Side-chain requirements for a minibinder against a Chloroflexota DUF5678 protein

The surface covered by the binder combines helices, strands and loops of the target, a DUF5678 domain-containing protein from Chloroflexota. The binder has 68 residues and meets this surface mainly through its second and third helices. All structures and binding changes described here are computed, and none is measured in the laboratory.

Target sequence: MTDVMAMYKDKATRQAFISKGLEIYNSLKAQLEPAHNGEIVAIEPNSGDHVVGKTLGKADKAMFQKHPDTWVLFVRIGQPDANIPLKTW

Starting binder sequence: MSEFEELLSEDERHALRMARKAIKELIEEFKPEELAEILADTFGGFFESPKELKEELKREVERIYSRR

Modelled complex:
């Protein structure tokens, strides 16, 4: 499990988490692009699980139900530079 | 609702909501100026203007800190 304080305090830790999530995004890319371009994919990097939502809020809610209280990478499909790590609860 | 928040997309508003929640969770762990910078860096990827996000978070952090 990723340490909450390390994710916020240490940019290198945060960047490593993002890179791991984007690696998974790239493995899913063929099934996500272009069909879901503009939508949000939520990726849990340790399990490799993912959920697609039409909005960030929908993806967040859906991923919380599957992986409560964990860090998830949210990526805009088709624009993976637009991503944020969030802890679900 | 702030003037900044009125101009955000739905996704940006959700991300801002999550950043504000993180402020409340972290306000005891960081200096106010540090916290705004950290959260702007963490949440900025979904925002058209990360600089404006940082300024909004600075205002929110200061407001919450002054209420403690």
């Amino acid at each position: 499990m990723t340490d909450v304080m390390a994710m916020y305090k240490d940019k290198a830790t945060r960047q490593a988490f993002i890179s791991k999530g984007l690696e998974i995004y790239n493995s899913l890319k063929a099934q996500l692009e272009p069909a879901h371009n503009g939508e949000i994919v939520a990726i849990e990097p340790n399990s490799g699980d993912h959920v697609v939502g039409k909005t960030l809020g929908k993806a967040d809610k859906a991923m919380f139900q599957k992986h409560p209280d964990t860090w998830v990478l949210f990526v805009r499909i088709g624009q993976p530079d637009a991503n944020i790590p969030l802890k679900t609860w | 609702m702030s003037e900044f928040e009125e101009l955000l997309s739905e996704d940006e508003r959700h991300a801002l909501r999550m950043a504000r929640k993180a402020i409340k969770e972290l306000i005891e762990e960081f200096k106010p100026e540090e916290l705004a910078e950290i959260l702007a860096d963490t949440f900025g990827g979904f925002f058209e203007s990360p600089k404006e996000l940082k300024e909004e978070l600075k205002r929110e952090v200061e407001r919450i800190y002054s209420r403690r």

Each design alters the baseline, the best binder up to that point. Substituted residues always belong to the binder, and their contact partners to the target.

The first design makes T42→Q in helix 3, where threonine rests against target Y8, R14 and P85. Grafting it onto the baseline leaves the predicted grip about the same. Glutamine gives up R14 but hydrogen-bonds to the P85 backbone, perhaps an even trade, and is not kept.

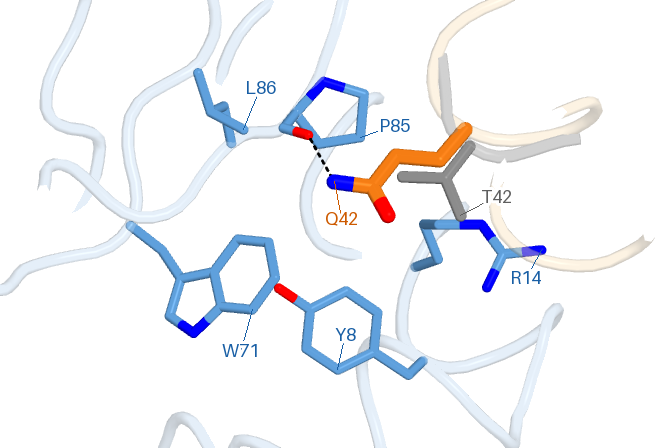
T42→Q near target Y8, R14 and P85, with the old side chain gray, the new one orange and target residues blue. Only one of the repeated predictions is pictured each time, with dashes for its possible hydrogen bonds; a bond that most other predictions lack is treated as absent in the text.

D11→G and A15→I come together in helix 2. D11 lies against target T55 and L56, hydrogen-bonds to the L56 backbone and forms a salt bridge with R76, while A15 grazes L56 and I84. The net result is much poorer predicted binding, with no reliable placement of the binder. Glycine cannot supply the carboxylate's bonds and isoleucine may crowd its neighbours, but the effects cannot be separated.

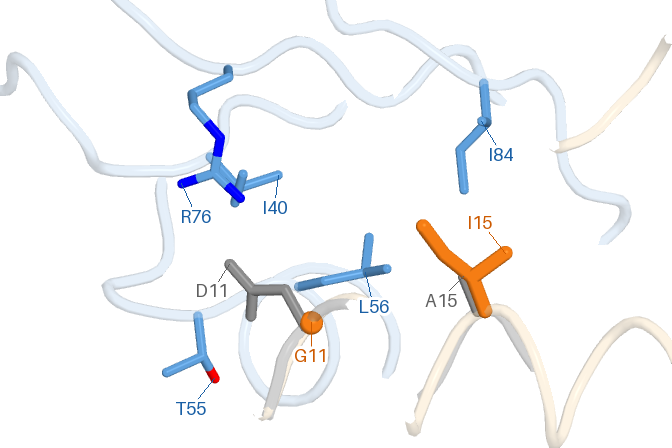
D11→G and A15→I overlaid on the baseline pose, near target T55, L56, R76 and I84.

L39→I alters a helix 3 residue that touches target Y8. The likeliest reading is no real difference in predicted affinity. Isoleucine also reaches Y8, suggesting that either hydrophobic shape serves, and the baseline stands.

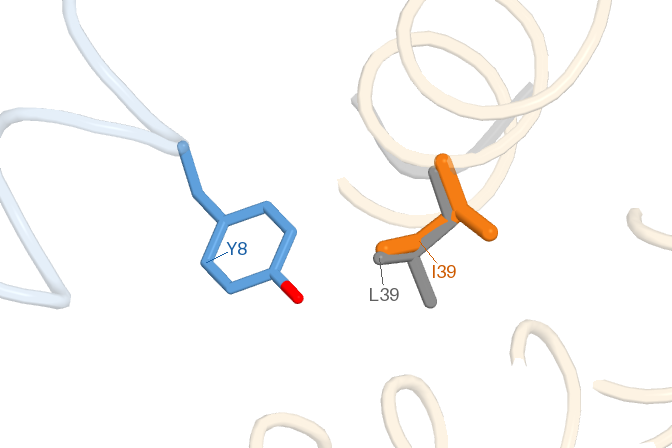
L39→I beside target Y8.

The next design combines D11→Y, F30→R, I38→L and F43→L. Besides the D11 site, these involve loop residue F30, against target M5 and K9, and helix 3 residues I38 and F43, against Y8 and L86 respectively. Together they greatly loosen the predicted grip, and no dependable binding mode emerges. Losing the aspartate could contribute, as could placing arginine near K9, but no single substitution can be blamed.

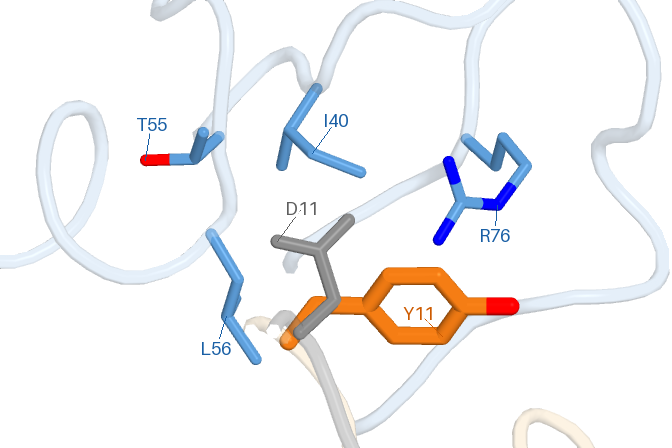
D11→Y overlaid on the baseline pose, near target T55, L56 and R76.

E29→A shortens a helix 2 side chain lying against target M5. On balance, predicted binding is unaffected. Alanine still touches M5, so the charged tip seems dispensable, but the substitution is not adopted.

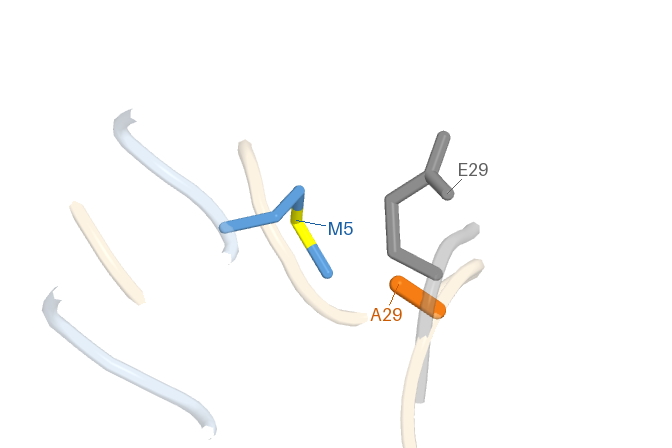
E29→A beside target M5.

D11→E, made alone, lengthens the acid that engages target T55, L56 and R76 by one methylene. The calculations point to a large loss in affinity, and the binder has no well-defined position. Because charge is preserved, the site probably demands aspartate's short reach to meet both the L56 backbone and R76.

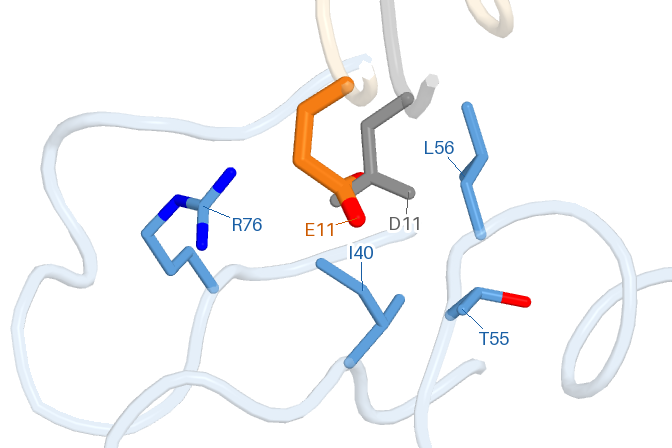
D11→E near target T55, L56 and R76.

K21→R alters a helix 2 lysine resting on target W89, and is paired with T42→I at the site bordered by Y8, R14 and P85. Adding the pair improves the predicted grip, and both enter the baseline. Arginine gains a hydrogen bond to the W89 backbone, while isoleucine keeps threonine's partners with a more hydrophobic surface; either could explain the gain. Binder M18 also shifts from target W89 to F74.

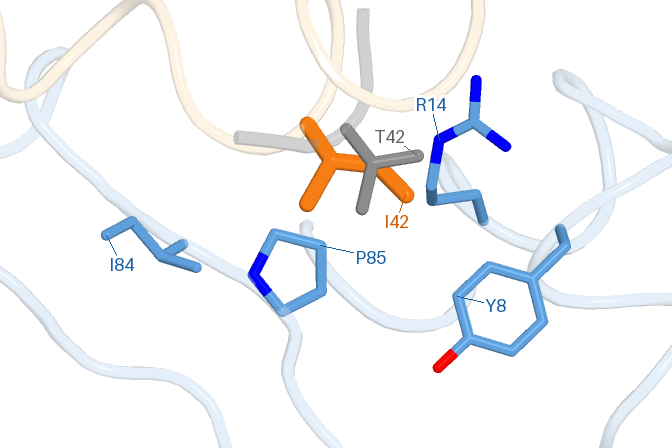
T42→I among target Y8, R14, I84 and P85.

G45→N adds a side chain in helix 3, where glycine only skims target A82. The upshot is improved predicted binding, and the substitution is retained. Asparagine merely brushes D81 and A82, which explains little, although replacing a flexible glycine may steady the helix.

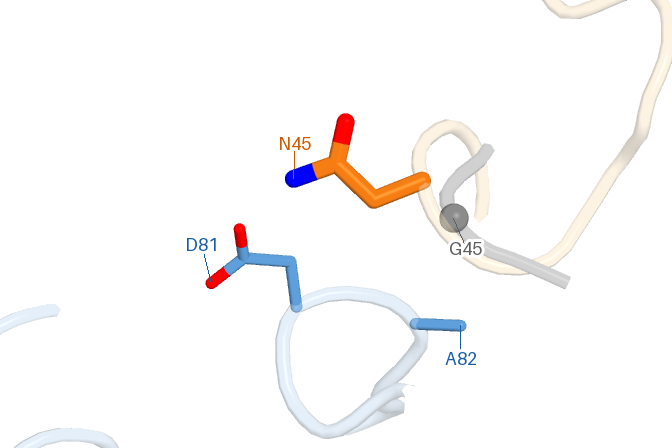
G45→N near target D81 and A82.

E60→D falls in binder helix 4, at a position without persistent target contact. The model indicates a probable gain in affinity, and this design becomes the baseline. Aspartate also stays clear of the target, so the contacts offer no explanation.

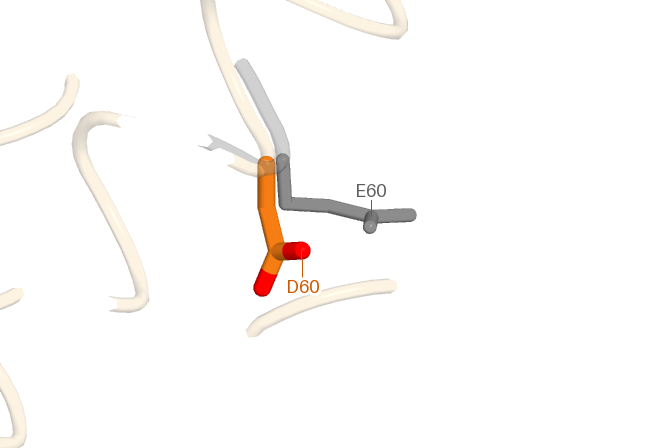
E60→D, with no target residue close enough to be drawn.

E25→R reverses the charge of a helix 2 residue that scarcely reaches target W89. Introducing it leaves the predicted grip essentially unchanged. Arginine does settle against the tryptophan, apparently to little benefit here, and the baseline keeps glutamate.

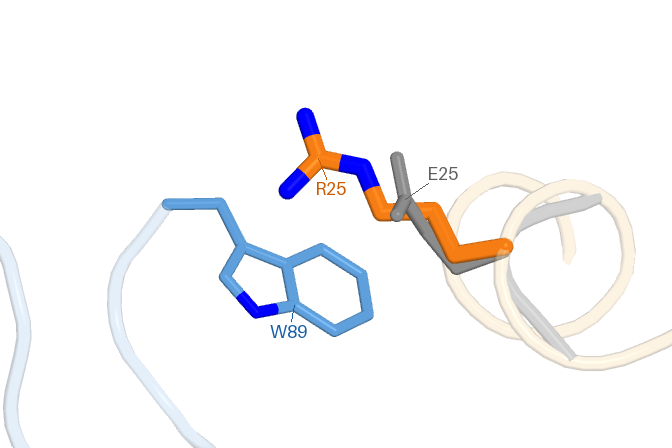
E25→R beside target W89.

I38→V and I42→L reshape two helix 3 residues, the first touching target Y8 and the second Y8, R14 and P85. Overall, predicted binding is far poorer, and the pair is discarded. Both keep their partners, but binder M18 loses target L56, D60 and F74. Altered packing under helix 3 may displace helix 2, though this design cannot show which substitution is responsible.

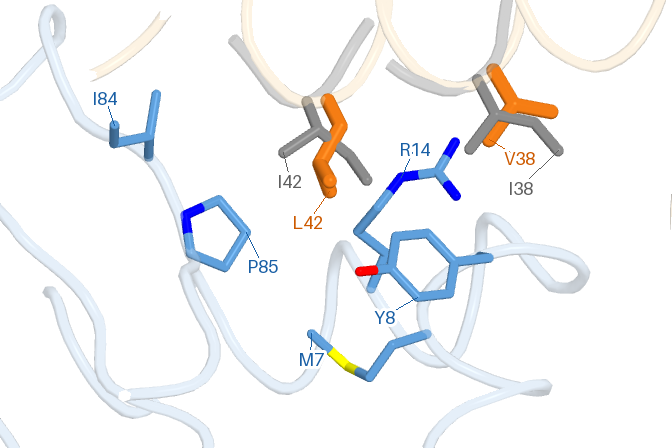
I42→L and I38→V near target Y8, R14 and P85.

Another design joins R17→G, A22→E and E25→R in helix 2 with I38→V. R17 has no lasting target contact, A22 rests on target W89, E25 grazes it, and I38 touches Y8. The prediction is a likely gain in affinity, and all four are carried forward. E22 hydrogen-bonds to Y8 and W89 and lies against Y8 and L86. R25 meets W89, V38 keeps Y8, and G17 remains free of the target. The new bonds to aromatic residues are a plausible cause, though not an isolated one. Since V38 is tolerated here, L42 becomes the stronger suspect in the preceding loss.

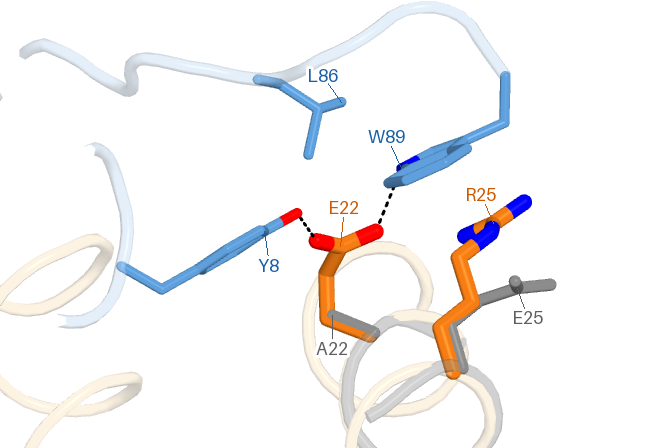
A22→E and E25→R near target Y8, L86 and W89.

F46→E replaces a helix 3 ring nestled among target I40, L56, R76, A82 and I84. Placed on the baseline, it sharply weakens the predicted grip, leaving no credible bound arrangement. Despite the nearby arginine, this largely hydrophobic pocket probably cannot accommodate a buried charge in place of the ring.

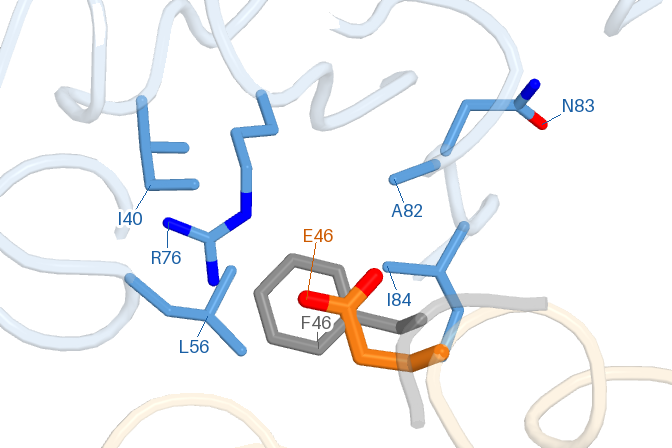
F46→E near target I40, L56, R76, A82 and I84.

D11→S and I42→D alter the aspartate bonded to target L56 and R76 and the isoleucine against Y8, R14 and P85. The outcome is much poorer predicted binding. Serine only brushes T55, while D42 forms a salt bridge with R14 and touches I84 but abandons Y8 and P85. The new ion pair apparently cannot offset the losses at the two sites.

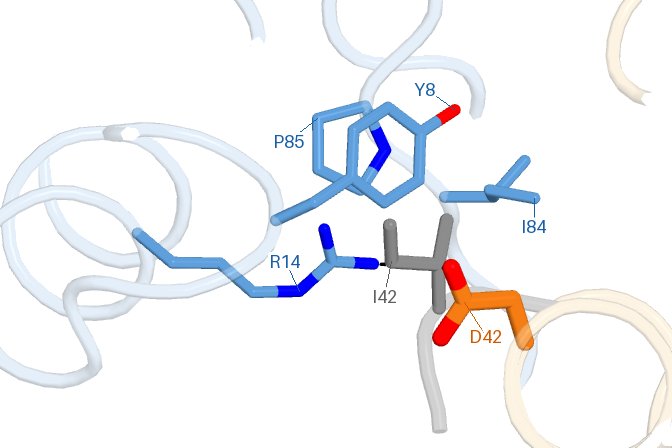
I42→D near target Y8, R14, I84 and P85.

F46→L puts a smaller hydrophobic residue where phenylalanine contacts target I40, L56, R76, A82 and I84. A loss in affinity is expected, and the baseline is unchanged. Leucine retains only I84. The penalty is milder than with glutamate, suggesting that hydrophobicity helps but the ring is needed to fill the pocket.

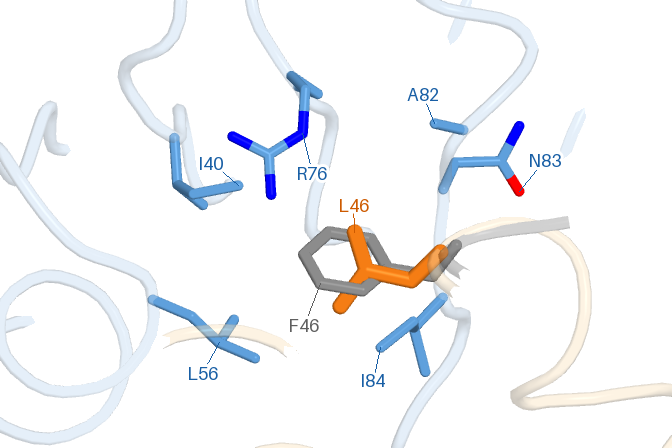
F46→L near target I40, L56, R76, A82 and I84.

R25→E restores the original residue where arginine now lies on target W89. The reversion loosens the predicted grip, so arginine stays. Glutamate makes no sustained contact with the target. Because the same exchange was neutral earlier, arginine's value seems to depend on its surroundings, possibly because E25 would repel binder E22 one helical turn away.

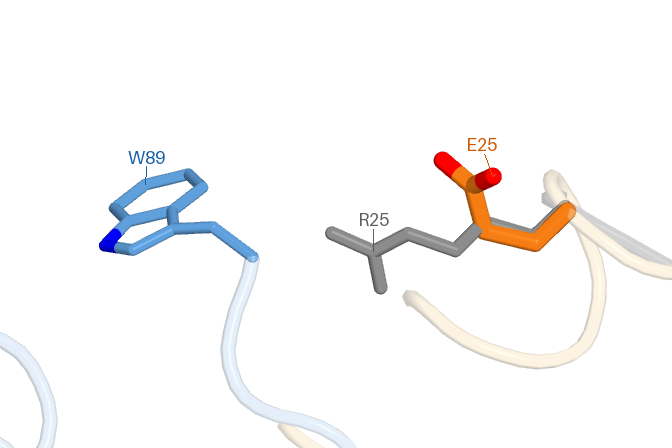
R25→E beside target W89.

The best design overall carries R17→G, K21→R, A22→E, E25→R, I38→V, T42→I, G45→N and E60→D. Its interface is modelled with confidence, and it is predicted to bind far better than the starting binder.

Final binder sequence: MSEFEELLSEDERHALGMARREIKRLIEEFKPEELAEVLADIFGNFFESPKELKEELKRDVERIYSRR

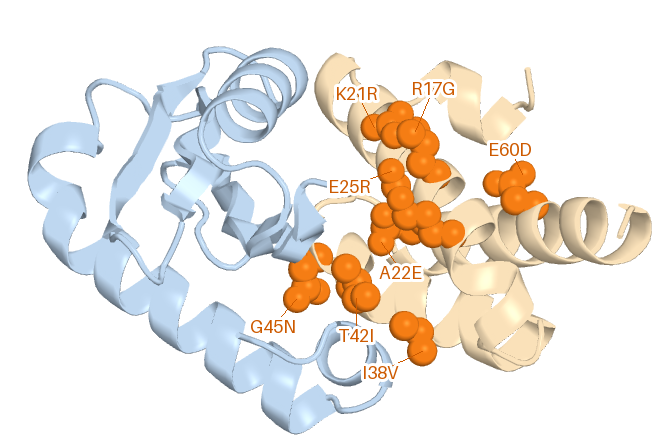
The final complex, with the target pale blue, the binder pale orange and side chains that differ from the start as orange spheres.

The predictions favor two anchors on the binder: a short aspartate at position 11, bonded to target L56 and R76, and a phenylalanine at 46, filling the pocket around I40, L56 and I84. Around the target's aromatic residues they favor glutamate at 22, bridging Y8 and W89, together with arginine at 25, and hydrophobic packing on Y8 from positions 26, 30, 38 and 42. Binder H14, M18 and D41 complete the interface against target D60, F74 and the K11 and R14 pair respectively, though none is varied. Asparagine at 45 and aspartate at 60 are favored for reasons the contacts leave unclear, while 29 and 39 tolerate the substitutions tried. The predictions argue against replacing D11, even with glutamate, against a smaller or charged residue at 46, and against glutamate at 25 alongside E22. They argue more tentatively against leucine or aspartate at 42, each seen only in combination.